The starting design is an antibody Fv modelled against a polyketide cyclase from Branchiibius, whose sequence here may be a single domain of the protein.

Target: MVTTERTFRVNVPVERARAYLRDFANAIDWDPGTVSCVQQDDGPIAQGTKWDNVSEVFGRKTDLTYELTRDDPQRIIFKGTNKTATSIDDITLTEIGDGALDLRYRSEVTFNGIAKVASPFLKVAFTKIAAEMERDMPGIIEQKA

Starting design: VH: QVQLVQSGAEVKKPGSSVKVSCKASGGSYNNLAISWVRQAPGQGLEWMGWILPPNGATNYAQKFQGRVIITADESSNTAYMELNSLKSEDTAVYYCAKNYVFTRWLSSITSVSPPRIWGQGTMVTVSS VL: DIVLTQTPLSLPVSLGDQASISCRSSQSLRYTEDADLLHWYLQKPGQSPKLLIYKASKRYSGVPDRFSGSGSGTDFTLKISRVEAEDLGVYFCSQNLPDYPITFGAGTKLELK

Backbone model:
Amino acid sequence: MVTTERTFRVNVPVERARAYLRDFANAIDWDPGTVSCVQQDDGPIAQGTKWDNVSEVFGRKTDLTYELTRDDPQRIIFKGTNKTATSIDDITLTEIGDGALDLRYRSEVTFNGIAKVASPFLKVAFTKIAAEMERDMPGIIEQKA
Amino acid sequence: QVQLVQSGAEVKKPGSSVKVSCKASGGSYNNLAISWVRQAPGQGLEWMGWILPPNGATNYAQKFQGRVIITADESSNTAYMELNSLKSEDTAVYYCAKNYVFTRWLSSITSVSPPRIWGQGTMVTVSS
Amino acid sequence: DIVLTQTPLSLPVSLGDQASISCRSSQSLRYTEDADLLHWYLQKPGQSPKLLIYKASKRYSGVPDRFSGSGSGTDFTLKISRVEAEDLGVYFCSQNLPDYPITFGAGTKLELK
Repeated sequence: MVTTERTFRVNVPVERARAYLRDFANAIDWDPGTVSCVQQDDGPIAQGTKWDNVSEVFGRKTDLTYELTRDDPQRIIFKGTNKTATSIDDITLTEIGDGALDLRYRSEVTFNGIAKVASPFLKVAFTKIAAEMERDMPGIIEQKA
Repeated sequence: QVQLVQSGAEVKKPGSSVKVSCKASGGSYNNLAISWVRQAPGQGLEWMGWILPPNGATNYAQKFQGRVIITADESSNTAYMELNSLKSEDTAVYYCAKNYVFTRWLSSITSVSPPRIWGQGTMVTVSS
Repeated sequence: DIVLTQTPLSLPVSLGDQASISCRSSQSLRYTEDADLLHWYLQKPGQSPKLLIYKASKRYSGVPDRFSGSGSGTDFTLKISRVEAEDLGVYFCSQNLPDYPITFGAGTKLELK
């Protein structure tokens, strides 16, 4: 299991950040690893909504199905699965006043089968992605939310 | 629910132009494009091009390059397809459809989802 | 351009029959190891096309499970396990492989005998 966690300030109201982040199709904007992310149905976003995601790490594209498994005012969880991996993206939004929030982004990726042997090397890549997200997500959310 | 509503049927003379509108409602416009597809009577489907409304980027099928202009007005959530120098073989039903596209750098437009919400179609008849 | 060849072009059936429609691509439609960008539509008379199957085998939301898609690379099949009256119409395959224009097959008319 590879885990990363970052907490950073975002200068928008929680409800605006939530509206933007709960649409996982927007991951194309803020997740360097996402190549494409398309909602499977055309309905409103709700708990249980799924996305077809294509991610790329080390030049290798992989297909995952993501599901919105928790859709609370201050906590959003996406679960991505395919044959070789499970990804949990756990987002906590904490209001700190004056139109600002602290965003905690926790990523947990579990690999199965022979993909387990790549886990130590993927830790480095995921740590770099997490650092890029911590650097870039505040500006992206402030612009687009 | 996302819906696409198109402008009404038109009768045109050869050599003229037509401009069909497609109004979208509901949903987010991020990473969504409006495609245009036509169907001559009794024939199959032919893709003409798409537009990404937030930034106006377009991609045209080579057959229509130079004759088709696809535009969008983001404030009214409306896309337009204009086809110039009409001929009788341009008689068709013209559809707009939403499909997901992604722009990951300046010039690359990528779609991994097909057009899936379609307008009702607009019949354009070209006759003398 | 990527050419999609459908067979048959006309498929007469009785209600309750199983139906099978083939689509062959002039080149591979593989995008990832688990995704081929081949899709199936149904168009009923006087209506716009409606998506049934995407990425070769995934049913679109609200599509009955009597519809199934299979195949990979260049050869794809749509099956209807028990044809119902609302299934009659013209079936199109389509591809949207990146860097190519979207193309459609010529269509297969599913009609009563």

Each chain is numbered sequentially as shown, and HC and LC mark the antibody's heavy and light chains. In CDR-H3, HC Y100 and HC F102 rest on target V38, with F102 also reaching target I28, while HC R116 pairs with D42 in an acidic target loop. CDR-L1 lies over target V54, R60 and K61, and the CDR-L2 lysines LC K55 and LC K58 pair with target D63 and D52, respectively. All structures and binding outcomes below are computed, not measured. Each round modifies the reference, meaning the best design up to that point.

Round 1 makes the CDR-L1 change LC A35->S, which is predicted to bind better and becomes the reference. Alanine only grazes target D63, whereas serine hydrogen-bonds to it. A small hydroxyl beside a carboxylate plausibly explains the gain. Elsewhere, LC D34 gains a salt bridge to target K83, and HC R104 loses its hydrogen bond to the backbone of target T34.

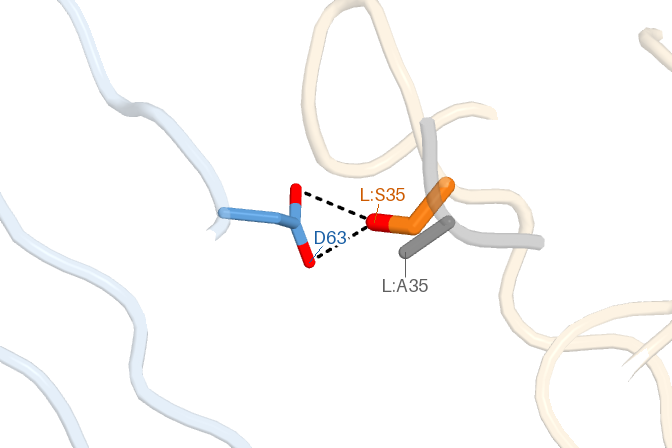
LC A35->S beside target D63, with the old side chain gray, the new one orange and target residues blue. Each close-up shows one of several predicted models, with close polar atoms joined by dashes; the text goes by what most predictions agree on, which may be fewer bonds.

Round 2 tries HC R104->K in CDR-H3, and predicted binding is about the same. The arginine has no steady contact in this reference, while lysine lies against target I28 and T34 and hydrogen-bonds to the backbone of target D31 and T34. Losing the bridge from LC D34 to target K83 may offset this. Arginine stays.

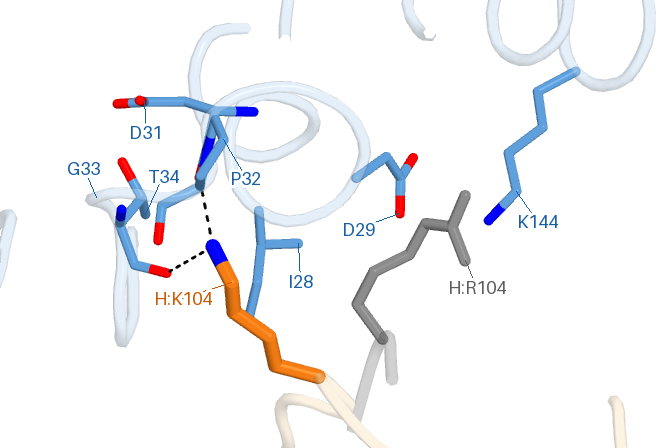
HC R104->K near target I28, D31 and T34.

In round 3, HC P115->L/I117->N outperforms the reference in silico. Neither proline nor leucine at HC 115 holds a steady contact. At HC 117, an amide hydrogen bond to target D42 replaces isoleucine packing, a more natural match for an acid. HC N30 also gains a hydrogen bond to target N26, and HC R116 one to the backbone of target Q40. Both CDR-H3 changes are carried forward, their separate contributions unresolved.

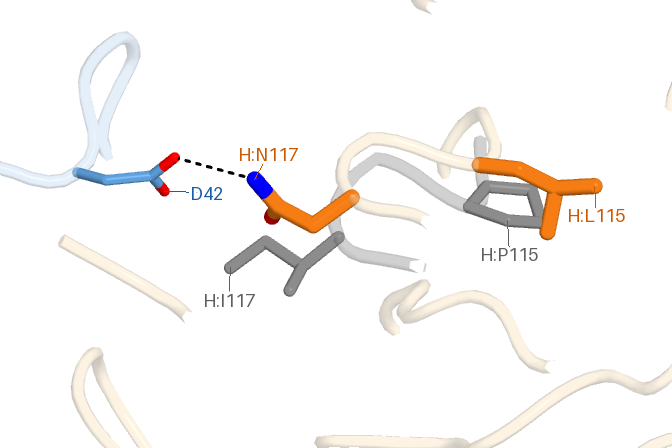
HC P115->L/I117->N with target D42.

Round 4 combines HC F102->Y/LC S61->N and is predicted to bind worse. Tyrosine keeps target I28 and V38 but loses the phenylalanine's contact with target S36. In CDR-L2, asparagine only brushes target D41, against which serine sat. The added hydroxyl may suit a largely nonpolar patch poorly, but either change could be responsible, and neither is kept.

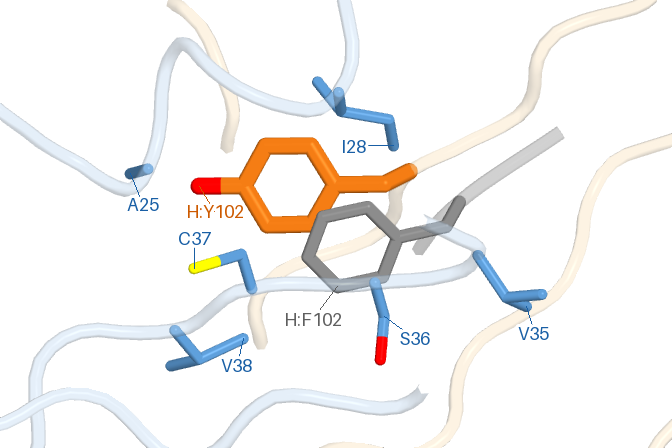
HC F102->Y near target I28, S36 and V38.

With HC N117->D, round 5 underperforms in silico. The hydrogen bond to target D42 gives way to two negative charges close together, so repulsion is the likely cause. LC Y60 also loses its hydrogen bond to that target aspartate, and HC R104 loses a salt bridge to target E56. Asparagine is retained.

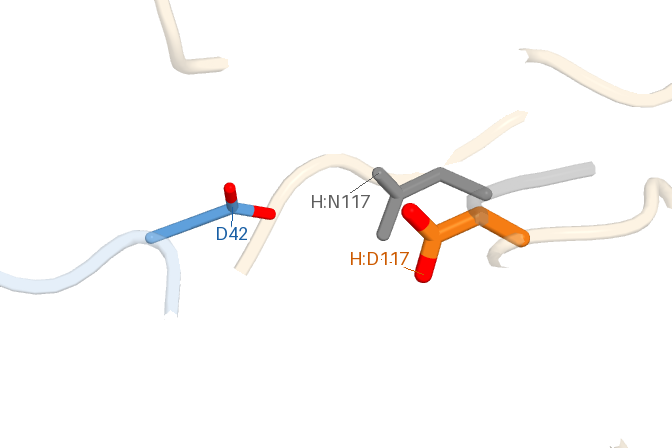
HC N117->D beside target D42.

Round 6 alters CDR-H1 with HC S28->N/N30->K, and the design is predicted to bind more tightly. HC 28, previously without a steady contact, now hydrogen-bonds to target D23. HC 30 trades a hydrogen bond to target N26 for packing along target A25, N26 and I28 and a salt bridge to target D29. Lysine's long chain and charged tip seem to suit this helix, despite the nearby positive charge of target K144. The pair enters the reference together.

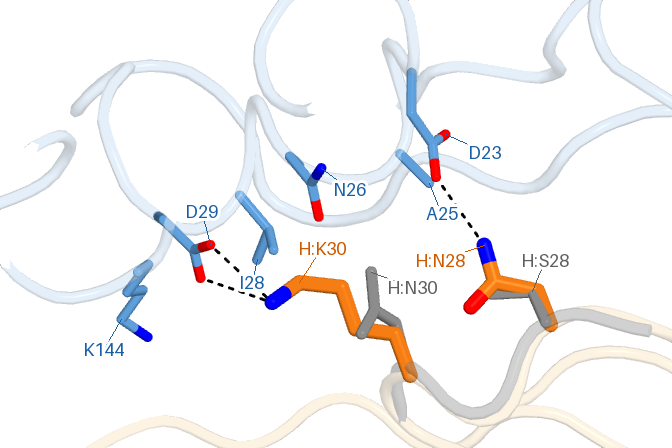
HC S28->N/N30->K near target D23, A25, N26, I28, D29 and K144.

Round 7, HC K98->R/R116->L, is predicted to bind far more weakly and is discarded. Arginine at HC 98 forms a salt bridge to target D42, which lysine only skims. Leucine at HC 116, however, gives up both the arginine's bridge to that aspartate and its hydrogen bonds to the backbone of target Q39 and Q40. HC N28 also lets go of target D23. The new charge pair apparently cannot replace these contacts, although neither change is tested alone.

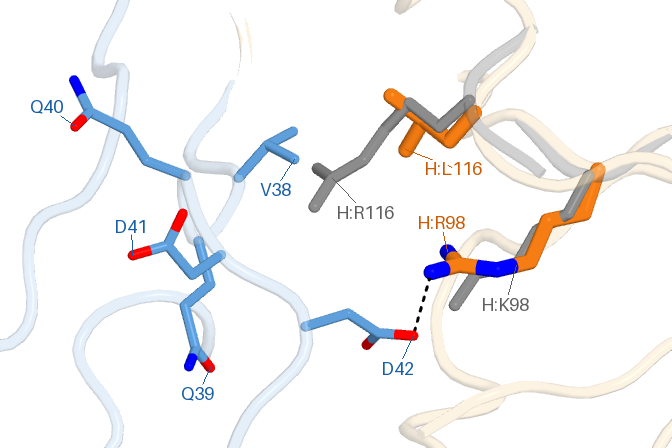
HC K98->R/R116->L along the target segment from V38 to D42.

For LC Y60->F in round 8, the prediction is essentially unchanged. Removing the hydroxyl from this CDR-L2 ring ends its hydrogen bond to target D42 and leaves only slight contact with target Q40. That bond seems dispensable, perhaps because HC R116 still engages the acid. The reference keeps tyrosine.

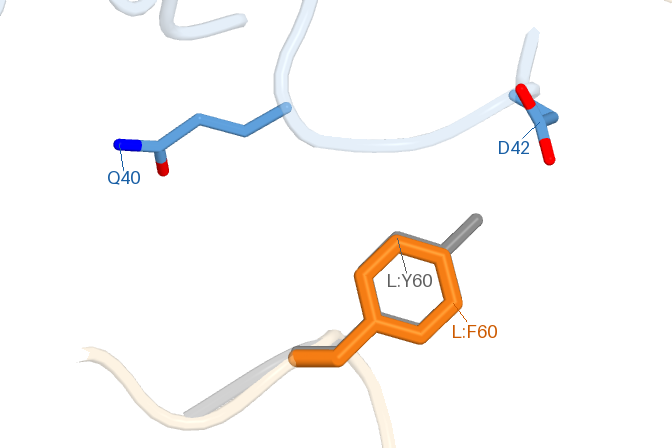
LC Y60->F near target Q40 and D42.

Round 9 introduces LC S35->Y/S61->K, which underperforms by a wide margin in silico and is dropped. In the reference, LC S35 hydrogen-bonds to target D63 and LC S61 lies at the fringe of target Q40 and D41. The variant cannot be placed reliably, so its contacts are unknown. Crowding by a large ring at LC 35 is one possibility.

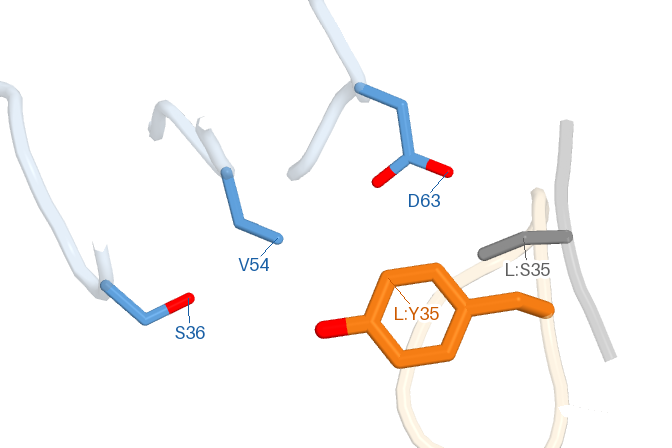
LC S35->Y near target S36, V54 and D63.

In round 10, HC K98->N is predicted to bind worse, so lysine stays. The lysine at the base of CDR-H3 scarcely reaches target D42, and asparagine makes no steady contact. Further off, HC K30 slips from target I28 and HC S111 loses a hydrogen bond to target S36. Direct contacts at HC 98 explain little; the lysine may support the loop or attract the acid from a distance.

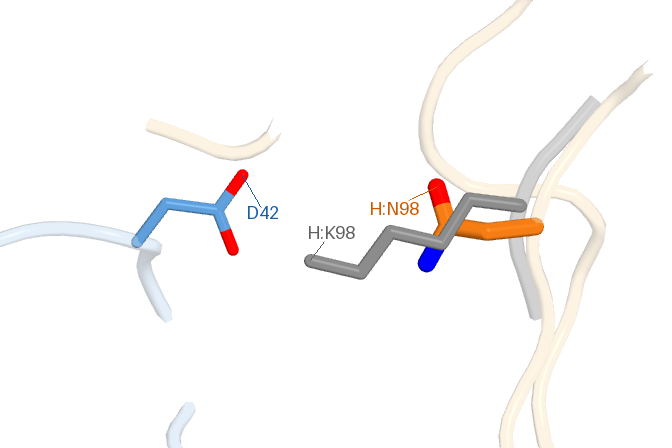
HC K98->N near target D42.

Round 11 tests LC Y31->T, and binding is predicted to be weaker. The CDR-L1 tyrosine covers target V54 and K61, whereas threonine has no lasting contact. LC E33 gains packing against target K61 and T62, but CDR-H1 loses contacts with target D23 and N26. A broad ring probably spans the valine and the lysine's hydrocarbon stem as a short side chain cannot. Tyrosine remains.

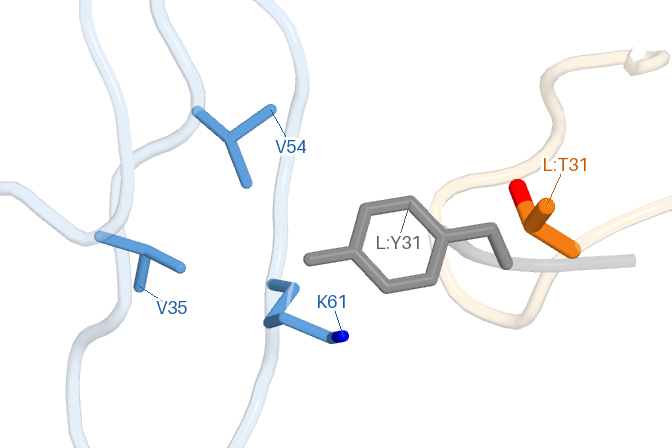
LC Y31->T near target V35, V54 and K61.

HC F102->L/LC E33->D, in round 12, is predicted to bind much worse and is not adopted. The reference phenylalanine spans target I28, S36 and V38, and the glutamate forms a salt bridge to target R60 and a backbone hydrogen bond to target K61. Both replacements are smaller and may fall short of their partners, but the variant's pose is too uncertain to show this.

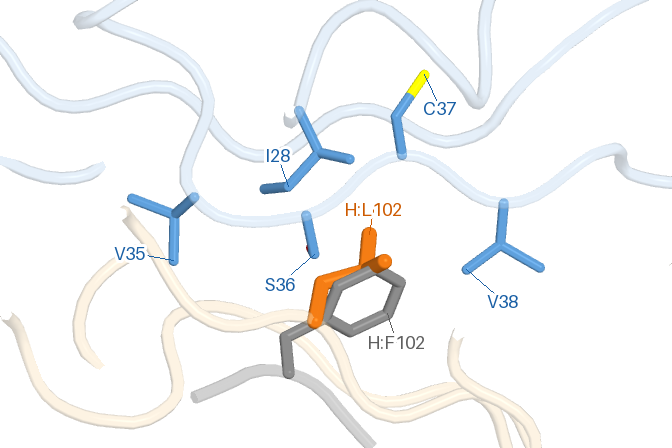
HC F102->L near target I28, S36 and V38, with the variant laid onto the reference pose.

Round 13 pairs HC R104->Y/LC S35->Y and strongly underperforms in silico. Tyrosine at HC 104 makes no steady contact, forfeiting the salt bridge to target E56. At LC 35, the ring presses on target V54 and D63 in place of the serine's hydrogen bond, and LC T32 loses its hold on both. The bulk may displace its neighbour, though the lost charge pair could matter too. Both changes are set aside.

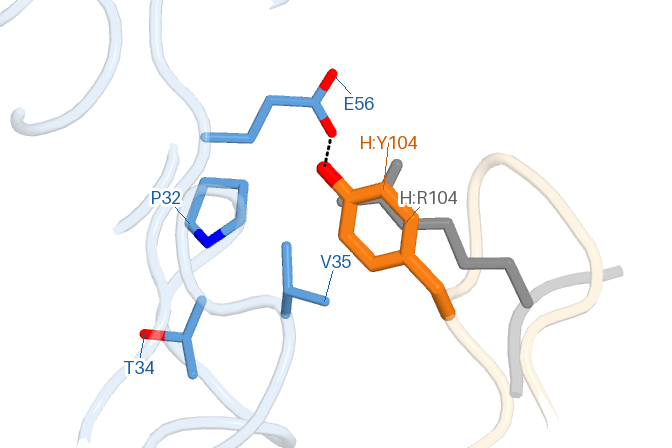
HC R104->Y near target P32, T34, V35 and E56.

In round 14, HC T110->L/N117->I is predicted to bind more weakly and is not kept. Old and new residues alike make only glancing contact, HC 110 with target V35 and HC 117 with target D42; the asparagine's earlier hydrogen bond is absent from this reference. The contacts therefore do not explain the result, although its direction agrees with round 3.

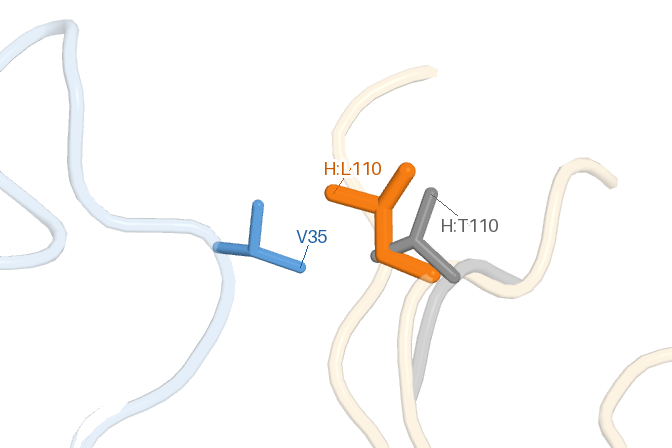
HC T110->L beside target V35.

Round 15 brings LC S35->P/Y54->L, predicted to bind far worse, and the reference stands. No dependable pose emerges. Proline lacks the hydroxyl that bonds to target D63 and may distort CDR-L1. Leucine cannot supply the hydrogen bond that the framework tyrosine makes while resting on target D52. Either loss could contribute.

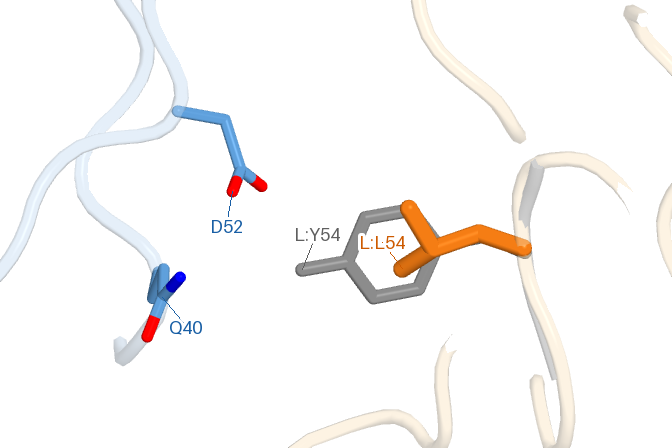
LC Y54->L near target Q40 and D52, with the variant laid onto the reference pose.

With HC S111->G/LC S35->A, round 16 underperforms in silico, and both serines stay. The changes remove hydrogen bonds to target S36 and D63, respectively, leaving only faint contact. LC Y31 also comes off target V54 and K61, and HC K30 off target I28. The result agrees with round 1 on LC 35 but does not isolate the role of HC S111.

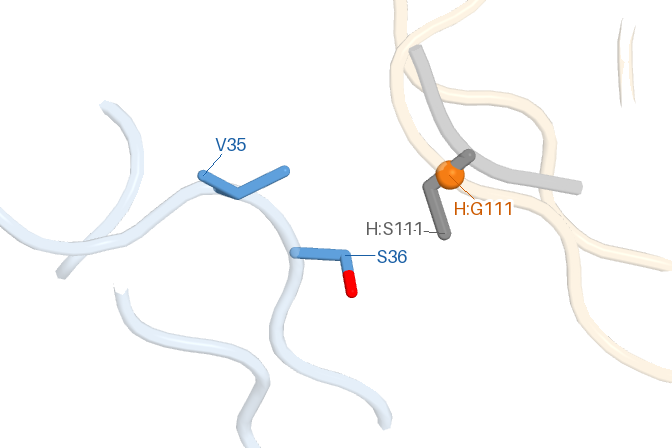
HC S111->G near target V35 and S36.

Round 17 makes HC N28->K/LC Y54->H, which is predicted to bind worse and is left out. Lysine replaces the hydrogen bond to target D23 with a salt bridge and adds a hydrogen bond to target Q39. Histidine, shorter than tyrosine, hardly reaches target D52. The loss at LC 54 may outweigh the new contacts, but lysine is untested alone.

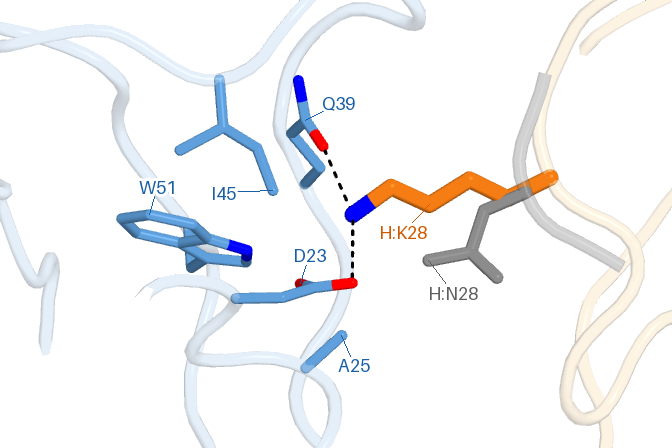
HC N28->K near target D23, A25 and Q39.

The best design overall is that of round 6, carrying HC S28->N/N30->K/P115->L/I117->N/LC A35->S. It is predicted to bind far more tightly than the starting design, and its interface is modelled with confidence.

Final design: VH: QVQLVQSGAEVKKPGSSVKVSCKASGGNYKNLAISWVRQAPGQGLEWMGWILPPNGATNYAQKFQGRVIITADESSNTAYMELNSLKSEDTAVYYCAKNYVFTRWLSSITSVSPLRNWGQGTMVTVSS VL: DIVLTQTPLSLPVSLGDQASISCRSSQSLRYTEDSDLLHWYLQKPGQSPKLLIYKASKRYSGVPDRFSGSGSGTDFTLKISRVEAEDLGVYFCSQNLPDYPITFGAGTKLELK

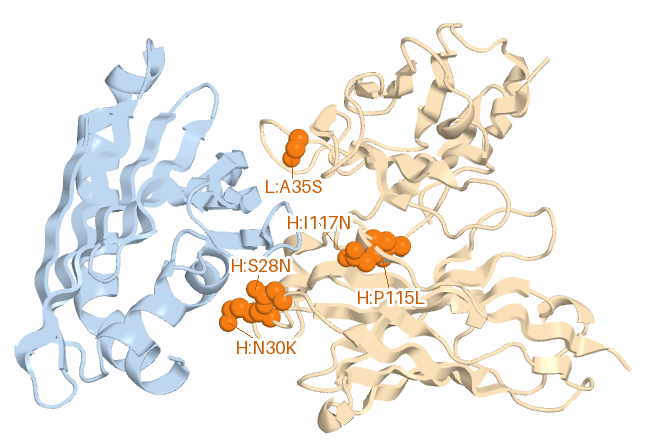
The final complex, with the target pale blue, the binder pale orange and side chains that differ from the start as orange spheres.

Against this target, the predictions favor hydrogen-bond donors and positive charges facing the aspartates, with aromatic rings over the nonpolar patches. Single changes give the clearest evidence: a small serine at LC 35 for target D63, a broad tyrosine at LC 31 over target V54 and K61, lysine over asparagine at HC 98, and a neutral amide over an acid at HC 117 near target D42. Lysine at HC 104 and phenylalanine at LC 60 appear tolerated.

Paired changes support, less directly, HC N28 and HC K30 facing target D23 and D29, HC F102 across target I28 and V38, and HC R116 along target Q39 to D42. They also favor keeping LC Y54 at target D52, LC E33 at target R60 and HC S111 at target S36. HC Y100, LC T32, LC K55 and LC K58 contribute modelled contacts but are never varied.

The predictions argue against adding negative charge beside target D42, shrinking the contacting aromatics, or placing tyrosine or proline at LC 35. They also caution that a new salt bridge need not improve a design that gives up established contacts elsewhere.